The starting design was a 78-residue helical minibinder set against a bacterial (2Fe-2S)-binding protein. All binding outcomes here are predictions, drawn from computer models of the two proteins together.

Target: MTTITLDFVLNNQRLVREEVDQDLMLNDLLREDLGLTGTKFGCGIAVCRVCTVAVQRVPGAHLEPVRSCTTPVSAIQGKIVTTVEGLEQDGVLHPLQQAFLKHFSFQCGYSAPGFLMASYCLLDKLRRSPVSKDKIDHVINDAVGQHVCRCTGYVRYYRAIKEVILETRGLVV

Starting binder: GPGEPEMSEDEAKAFLESQGIEFDEMMENIVDMFMIILGRYITQSEILTLYEKAKDIEDEDEQDAAIEAYIEEVRANQ

The predicted pose of the binder on its target:
């Protein structure tokens, strides 16, 4: 077992952990070692995407959706990780948090954190490269269309994401 | 209420089971959305209140609205 000193930013706070197995999966670090259970575990083989978190190489770089169940912690060394627990800023909800609550089905909610983090990354992409109105459905589908939902909740997440895109200035040309 | 200890997901499950309440998929989703919106985990009194508000509502849209309303009420009082 090869260990590292893991040094990264998690939810806007620098975190340093000594003697971490370099092959520990990010999902296990978040859920089991740090108690951040908002990031869900699903298939464990990077297919269902319920484990999605946002990763950024350096401040100002684009956000990437990352499937944490198959991402070793060595892959996020020195990077910036954001989970659903880190979306609120200064007591103000992110628009995606508000929209997901508004459209949420409590019978179908296990997938919500993964959809939320993937759409969070989508909003970053759209801020940098706004799209025409006729492309909105396409970019949503590219961002979350491969996410597996245990039930029919996909429609509700889709409505929430589309509402935010349409209501946020600068995402649509 | 505010000032009660927050519960991990495992603690919430154990607590509900001690009250004769199943920790089913809906209750797990309630805990998750509460955390997503409030930035903290739910307390014993909060999870019982949500259960009581939701358990007898048969219409899913009304049930979701009642849960949402309580979460917003807690947020407003924080």
């Amino acid at each position: 077992m090869t260990t590292i000193t893991l040094d990264f930013v998690l939810n806007n706070q620098r975190l340093v952990r000594e003697e971490v197995d370099q092959d520990l999966m990010l999902n296990d670090l978040l859920r089991e070692d740090l108690g951040l259970t908002g990031t869900k575990f699903g298939c464990g083989i990077a297919v269902c995407r319920v484990c999605t978190v946002a990763v950024q190489r350096v401040p100002g770089a684009h956000l990437e959706p990352v499937r944490s169940c198959t991402t070793p912690v060595s892959a996020i060394q020195g990077k910036i990780v954001t989970t659903v627990e880190g979306l609120e800023q200064d007591g103000v909800l992110h628009p995606l948090q508000q929209a997901f609550l508004k459209h949420f089905s409590f019978q179908c909610g296990y997938s919500a954190p993964g959809f939320l983090m993937a759409s969070y990354c989508l909003l970053d992409k759209l801020r940098r490269s706004p799209v025409s109105k006729d492309k909105i459905d396409h970019v949503i589908n590219d961002a979350v269309g491969q996410h597996v939902c245990r039930c029919t909740g996909y429609v509700r997440y889709y409505r929430a994401i589309k509402e935010v895109i349409l209501e946020t200035r600068g995402l649509v040309v | 209420g505010p000032g009660e200890p927050e519960m991990s997901e495992d603690e919430a499950k154990a607590f509900l089971e001690s009250q004769g309440i199943e920790f089913d998929e809906m209750m797990e989703n309630i805990v998750d959305m509460f955390m997503i919106i409030l930035g903290r985990y739910i307390t014993q009194s909060e999870i019982l209140t949500l259960y009581e508000k939701a358990k007898d509502i048969e219409d899913e849209d009304e049930q979701d609205a009642a849960i949402e309303a309580y979460i917003e009420e807690v947020r407003a009082n924080q």

The binder presented its second and fourth helices to the target. Its Met26, Ile30, Met33, Ile37, Ile67 and Ile71 covered a hydrophobic patch formed by the target's Leu93, Phe100, Leu101, Phe104 and Phe106. Around this patch, binder Asn29 and Asp64 hydrogen-bonded to the target's backbone, and acidic binder side chains paired with target Lys40, Arg150 and Arg156. This sequence served as the first working design.

The first design changed Ile30 to Glu and Arg75 to Lys, and was predicted to be damaging. Binder Ile30 had rested against target Phe106, and binder Arg75 against target Leu93, but the variant had no reliable placement on the target. A carboxylate beside an aromatic ring is a plausible cause, although the two edits could not be separated.

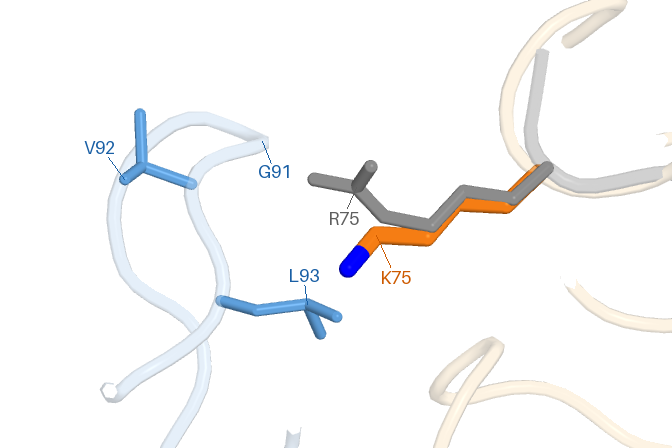
Arg75 to Lys, overlaid on the earlier design's pose near target Gly91, Val92 and Leu93, with the old side chain gray, the new one orange and target residues blue. In every panel, a dashed line is a polar contact in that particular model; some don't hold up in repeat predictions, and the text doesn't count them.

Ile67 to Met, in the fourth helix, was predicted to be tolerated. Methionine kept isoleucine's contact with target Phe106, as one hydrophobic side chain often can for another, though binder Met33 lost touch with target Leu101. With no clear gain, the edit was not kept.

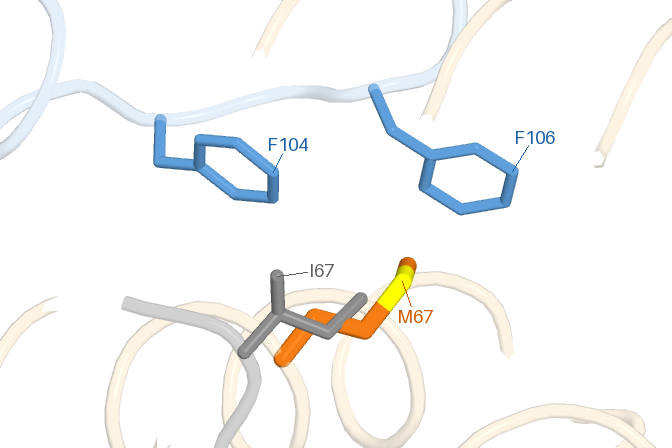
Ile67 to Met beside target Phe104 and Phe106.

Combining Glu28 to Asp with Ile37 to Leu was predicted to be damaging. Binder Glu28 had formed a salt bridge with target Lys40 and leaned on Tyr110, while binder Ile37 had fitted among target Leu93, Gln97 and Leu101. No dependable complex emerged. Both edits preserved chemical character, so a shorter reach or altered branching may have been enough to disturb the fit.

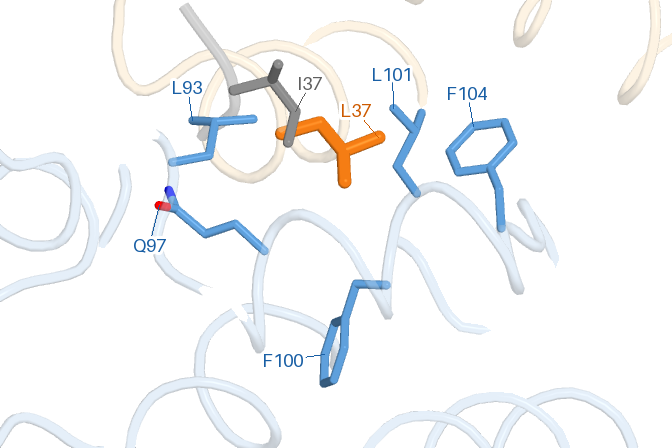
Ile37 to Leu among target Leu93, Gln97, Phe100 and Leu101.

For Glu60 to Ser, the prediction was that the edit would be tolerated. The binder's glutamate had lain against target Gln107, which the shorter serine only grazed. That contact apparently contributed little, and the working design stayed as it was.

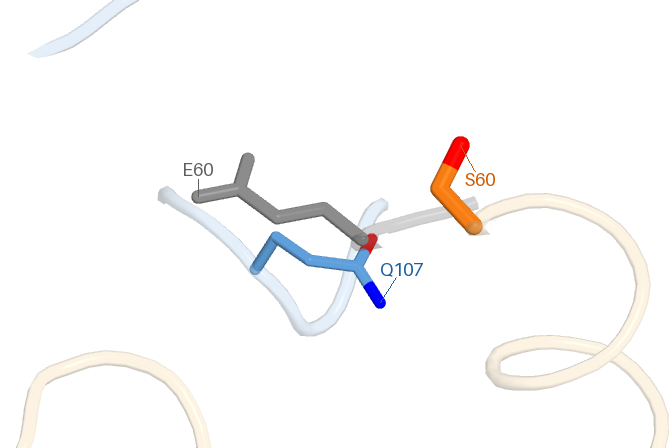
Glu60 to Ser next to target Gln107.

A design carrying Met33 to Phe and Arg75 to Ala was predicted to be damaging. Binder Met33 had nestled among target Phe100, Leu101, Phe104 and Phe106, and binder Arg75 had covered target Leu93. The variant's position on the target was uncertain. A rigid ring may not fit where a flexible methionine did, but trimming the arginine could also have been responsible.

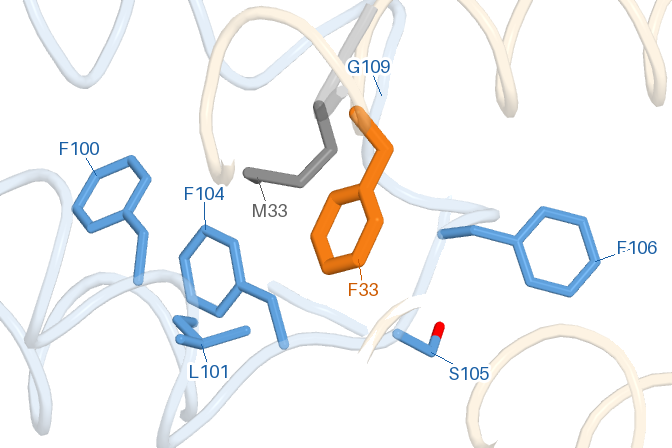
Met33 to Phe amid target Phe100, Leu101, Phe104 and Phe106.

Gln63 to Leu together with Glu68 to Ser was predicted to be highly advantageous. Binder Leu63 gave up glutamine's hydrogen bond to target Gln107 and scarcely reached that residue. Binder Ser68 still touched target Leu101, as the glutamate had, and added a hydrogen bond to its backbone. A small hydroxyl may suit this hydrophobic edge better than a long, charged side chain, though neither edit was tested alone. Binder Asn29 also gained a hydrogen bond to the backbone of target Cys108. Both edits entered the working design.

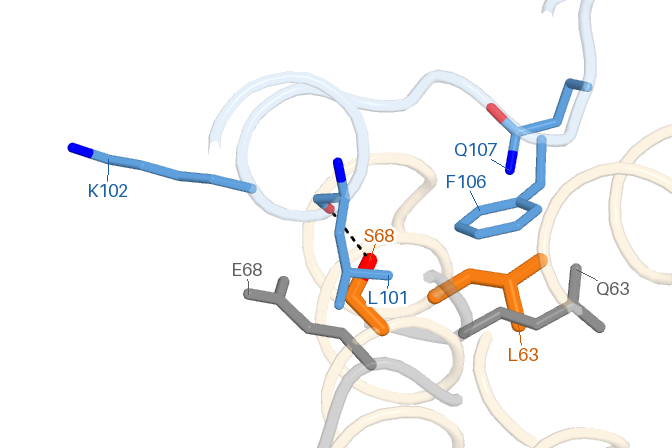
Glu68 to Ser and Gln63 to Leu, with target Leu101, Lys102, Phe106 and Gln107.

Met33 to Val was predicted to be damaging. Of the target residues that had surrounded the binder's methionine, valine reached only Phe104, losing Phe100, Leu101 and Phe106, and the binder shifted on the target. Valine was probably too short to fill this space, and its branching also makes it less favorable in a helix.

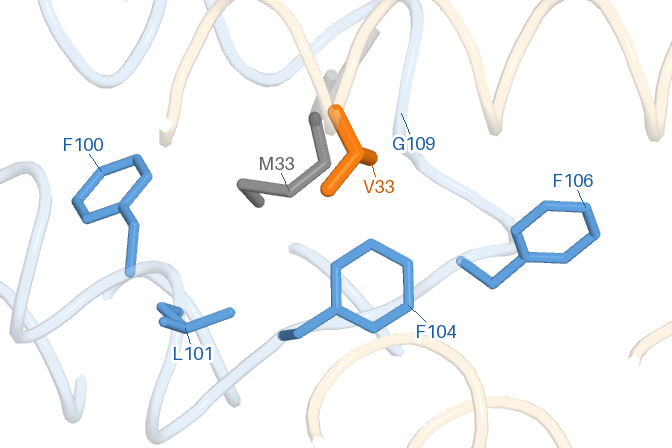
Met33 to Val facing target Phe100, Leu101, Phe104 and Phe106.

The prediction for Ser68 to Glu with Glu72 to Asp was severely damaging. Both binder positions had contacted target Leu101, with Ser68 also bonding to its backbone, and the variant could not be placed with any certainty. Glutamate cannot donate serine's hydrogen bond, which may explain part of the loss, but the shortened side chain at position 72 may have contributed too.

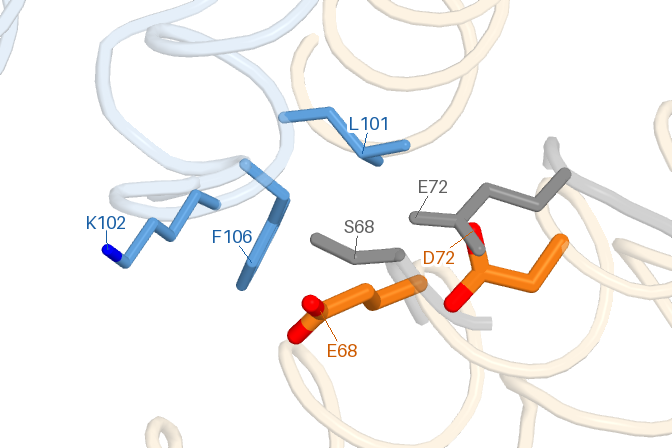
Ser68 to Glu and Glu72 to Asp near target Leu101, Lys102 and Phe106.

Glu60 to Phe and Glu72 to Arg were jointly predicted to be tolerated. Binder Phe60 touched target Phe106 as well as Gln107, and binder Arg72 added a hydrogen bond to the backbone of target Leu101 while still lying against it. However, the binder moved, and its Glu28 lost the salt bridge to target Lys40. Gains and losses may have cancelled, and neither edit was retained.

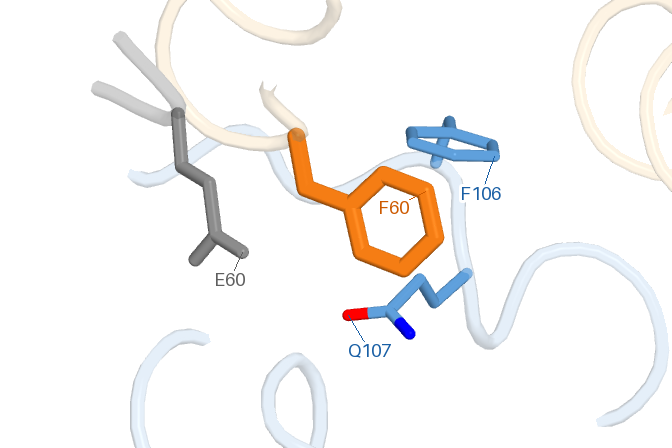
Glu60 to Phe alongside target Phe106 and Gln107.

Met35 to Tyr, in the second helix, was predicted to be advantageous. The binder's methionine had lain against target Gly38 and Glu85. Tyrosine preserved those contacts and added a hydrogen bond to Glu85. Its ring can lie close to a glycine while its hydroxyl donates to a carboxylate, a likely reason for the gain even though binder Glu28 lost its salt bridge to target Lys40. Tyr35 joined the working design.

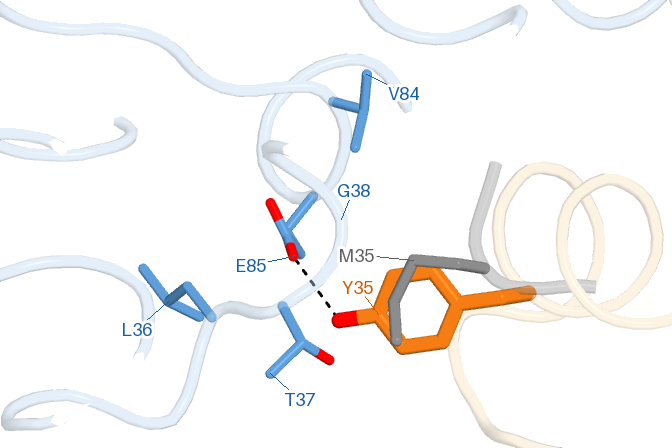
Met35 to Tyr with target Thr37, Gly38, Val84 and Glu85.

In this new background, Met33 to Val was predicted to be damaging. The binder's methionine had contacted target Phe100, Leu101 and Phe104, whereas valine touched Phe104 and Phe106. Both valine designs therefore lost Phe100 and Leu101, which suggested that reaching this part of the patch mattered.

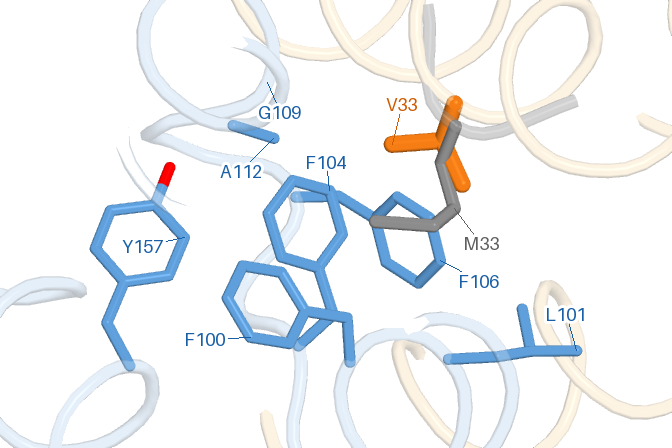
Met33 to Val in the Tyr35 background, near target Phe100, Leu101, Phe104 and Phe106.

Pairing Glu4 to Gly with Ile67 to Met was predicted to be damaging. Binder position 4, in a loop, made no lasting contact with the target in either form. Binder Ile67 had met target Phe104 and Phe106, but methionine only brushed Phe104, and binder Met33 drew away from target Phe100 and Leu101. Looser packing was a reasonable explanation. Since Met67 had been tolerated earlier, the changed background or the glycine probably played a part.

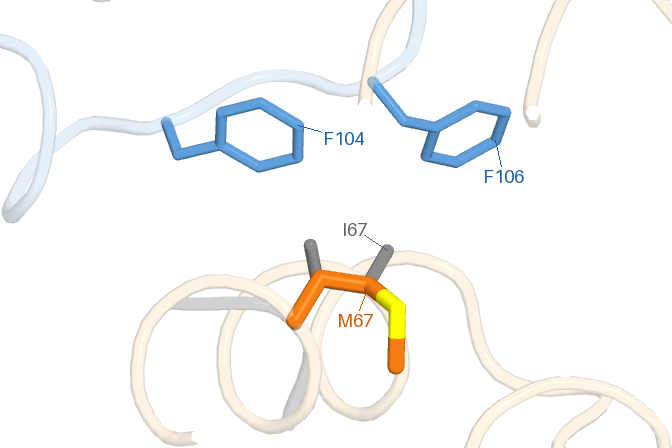
Ile67 to Met in the Tyr35 background, beside target Phe104 and Phe106.

Glu28 to Gln with Leu63 to Gln was predicted to be advantageous. Binder position 28 had no persistent target contact before or after. At binder position 63, leucine's contact with target Phe106 gave way to a faint one with Gln107. Elsewhere, binder Asn29 gained a hydrogen bond to the backbone of target Tyr110. The edited residues' own contacts did not explain the gain. Both edits were carried forward, and the return to Gln63 hinted that Ser68 had been the more useful half of the earlier pair.

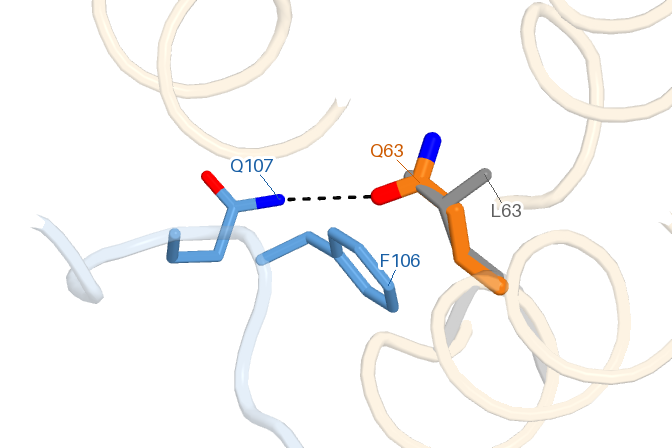
Leu63 to Gln near target Phe106 and Gln107.

Changing Ile37 to Lys and Ser68 to Val was predicted to be very damaging. Binder Ile37 had sat among target Leu93, Gln97 and Leu101, and binder Ser68 had bonded to the Leu101 backbone. The variant yielded no trustworthy complex. Lysine would bring a charge into a largely hydrophobic site, and valine has no hydroxyl to donate a hydrogen bond, so either could have been at fault.

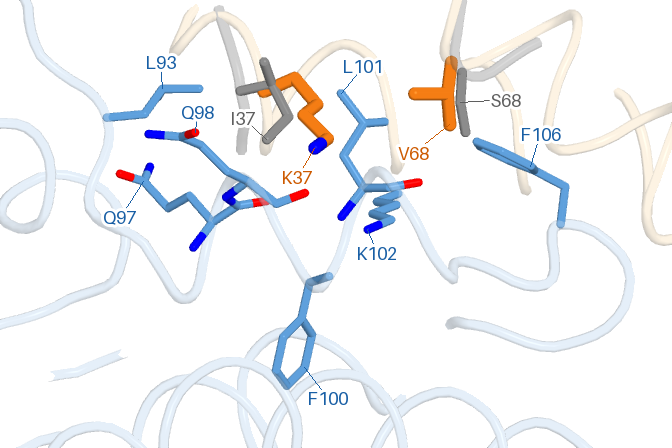
Ile37 to Lys and Ser68 to Val, overlaid on the earlier design's pose near target Leu93, Gln97 and Leu101.

Tyr35 to Met was predicted to be strongly damaging. The binder's methionine still touched target Gly38, but both the packing and the hydrogen bond with target Glu85 disappeared. This single edit reversed the earlier substitution, so tyrosine had now been favored in both directions, probably because it engaged that glutamate.

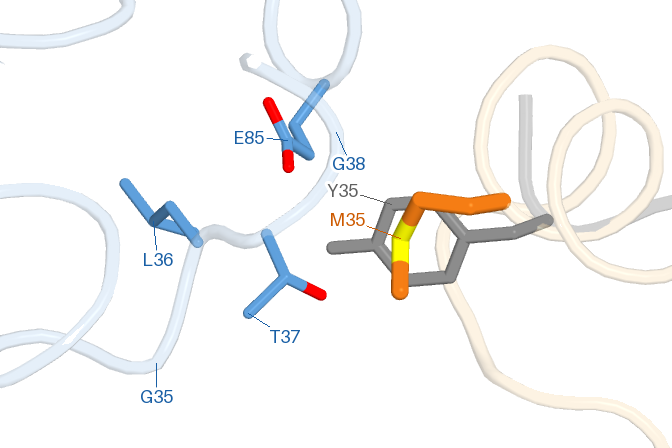
Tyr35 to Met beside target Thr37, Gly38 and Glu85.

Asp64 to His was predicted to be highly damaging. The binder's aspartate had lain against target Ser105 and Phe106, hydrogen-bonded to the Phe106 backbone and formed a salt bridge with Arg156. Histidine instead bonded to the backbone of target Leu101, Lys102 and Phe104, and binder Ile71 lost contact with target Phe106. The new hydrogen bonds apparently could not make up for the lost charge pair and the loosened hold on Phe106.

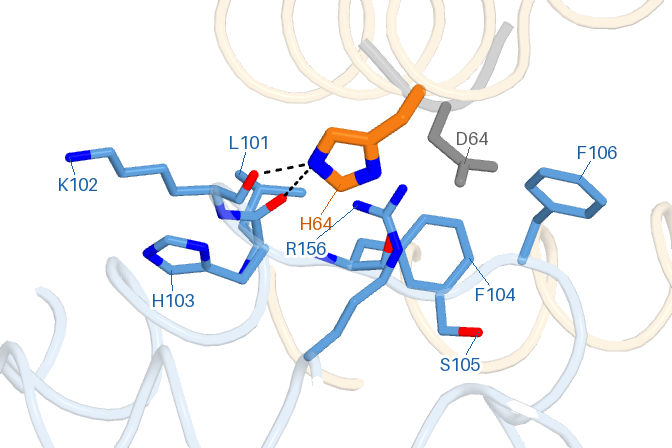
Asp64 to His with target Leu101, Lys102, Phe104, Phe106 and Arg156.

A design with Thr43 to Ser and Glu60 to Ile was predicted to be severely damaging. Binder position 43, in a loop, had no stable target contact either way, and binder Ile60 sat more firmly against target Gln107 than glutamate had. Binder Asn29, however, lost its contact with target Gly109 and its hydrogen bond to the Tyr110 backbone. The contacts at the edited sites did not account for so large an effect, especially as position 60 had accepted serine and phenylalanine.

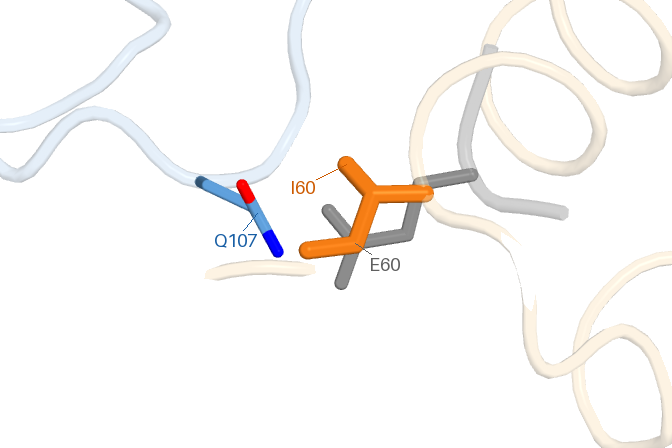
Glu60 to Ile next to target Gln107.

Glu60 to Ile combined with Asp64 to Asn was predicted to be very damaging. Binder Ile60 made only slight contact with target Gln107, like the glutamate before it. Binder Asn64 kept aspartate's contacts with target Ser105 and Phe106 and added a hydrogen bond to Gln107, but lost the salt bridge to Arg156. Binder Asn29 again lost its bond to target Tyr110. The result was consistent with a need for negative charge at position 64, although Ile60 had also appeared in the preceding design and could share the blame.

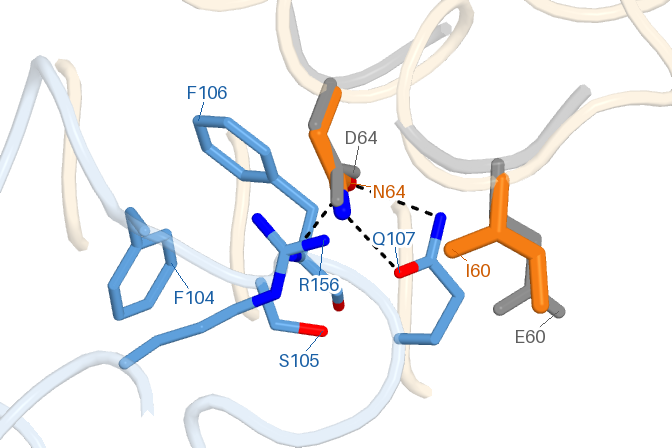
Asp64 to Asn and Glu60 to Ile, with target Ser105, Phe106, Gln107 and Arg156.

The best design overall was the working design carrying Glu28 to Gln, Met35 to Tyr and Glu68 to Ser, with position 63 back at its original glutamine. It was predicted to bind far better than the start, and its interface was modeled with confidence.

Final binder: GPGEPEMSEDEAKAFLESQGIEFDEMMQNIVDMFYIILGRYITQSEILTLYEKAKDIEDEDEQDAAISAYIEEVRANQ

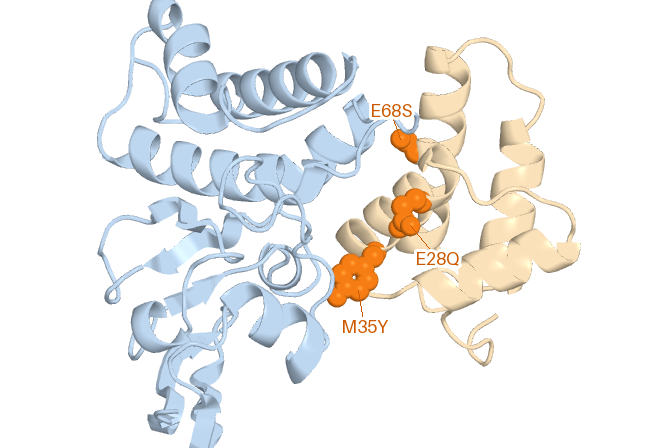
The final complex, with the target pale blue, the binder pale orange and the side chains that differ from the start shown as orange spheres.

Taken together, the predictions favored a binder that covered the target's hydrophobic patch with well-fitted aliphatic side chains. Binder Met33 supplied the length and flexibility to reach target Phe100 and Leu101, Ile37 lay against target Leu93 and Leu101, and Ile30, Ile67 and Ile71 surrounded target Phe106. Around that core, the models favored specific polar partners: binder Tyr35 for target Glu85, binder Asp64 for target Arg156 and the Phe106 backbone, and probably a small hydrogen-bond donor, Ser68, for the target's Leu101 backbone. Binder Asn29, which bonded to the backbone of target Phe106 and Tyr110, was never edited, so its importance remained an inference.

The clearest changes to avoid were shortening binder Met33 to valine, returning Tyr35 to methionine and replacing Asp64 with histidine. On the weaker evidence of paired edits, the predictions also disfavored charges at binder positions 30 and 37, isoleucine at 60, and the loss of Ser68 or Arg75. Added contacts did not guarantee a predicted gain, and the favored designs were those that paired with the target's polar groups while keeping its hydrophobic patch covered.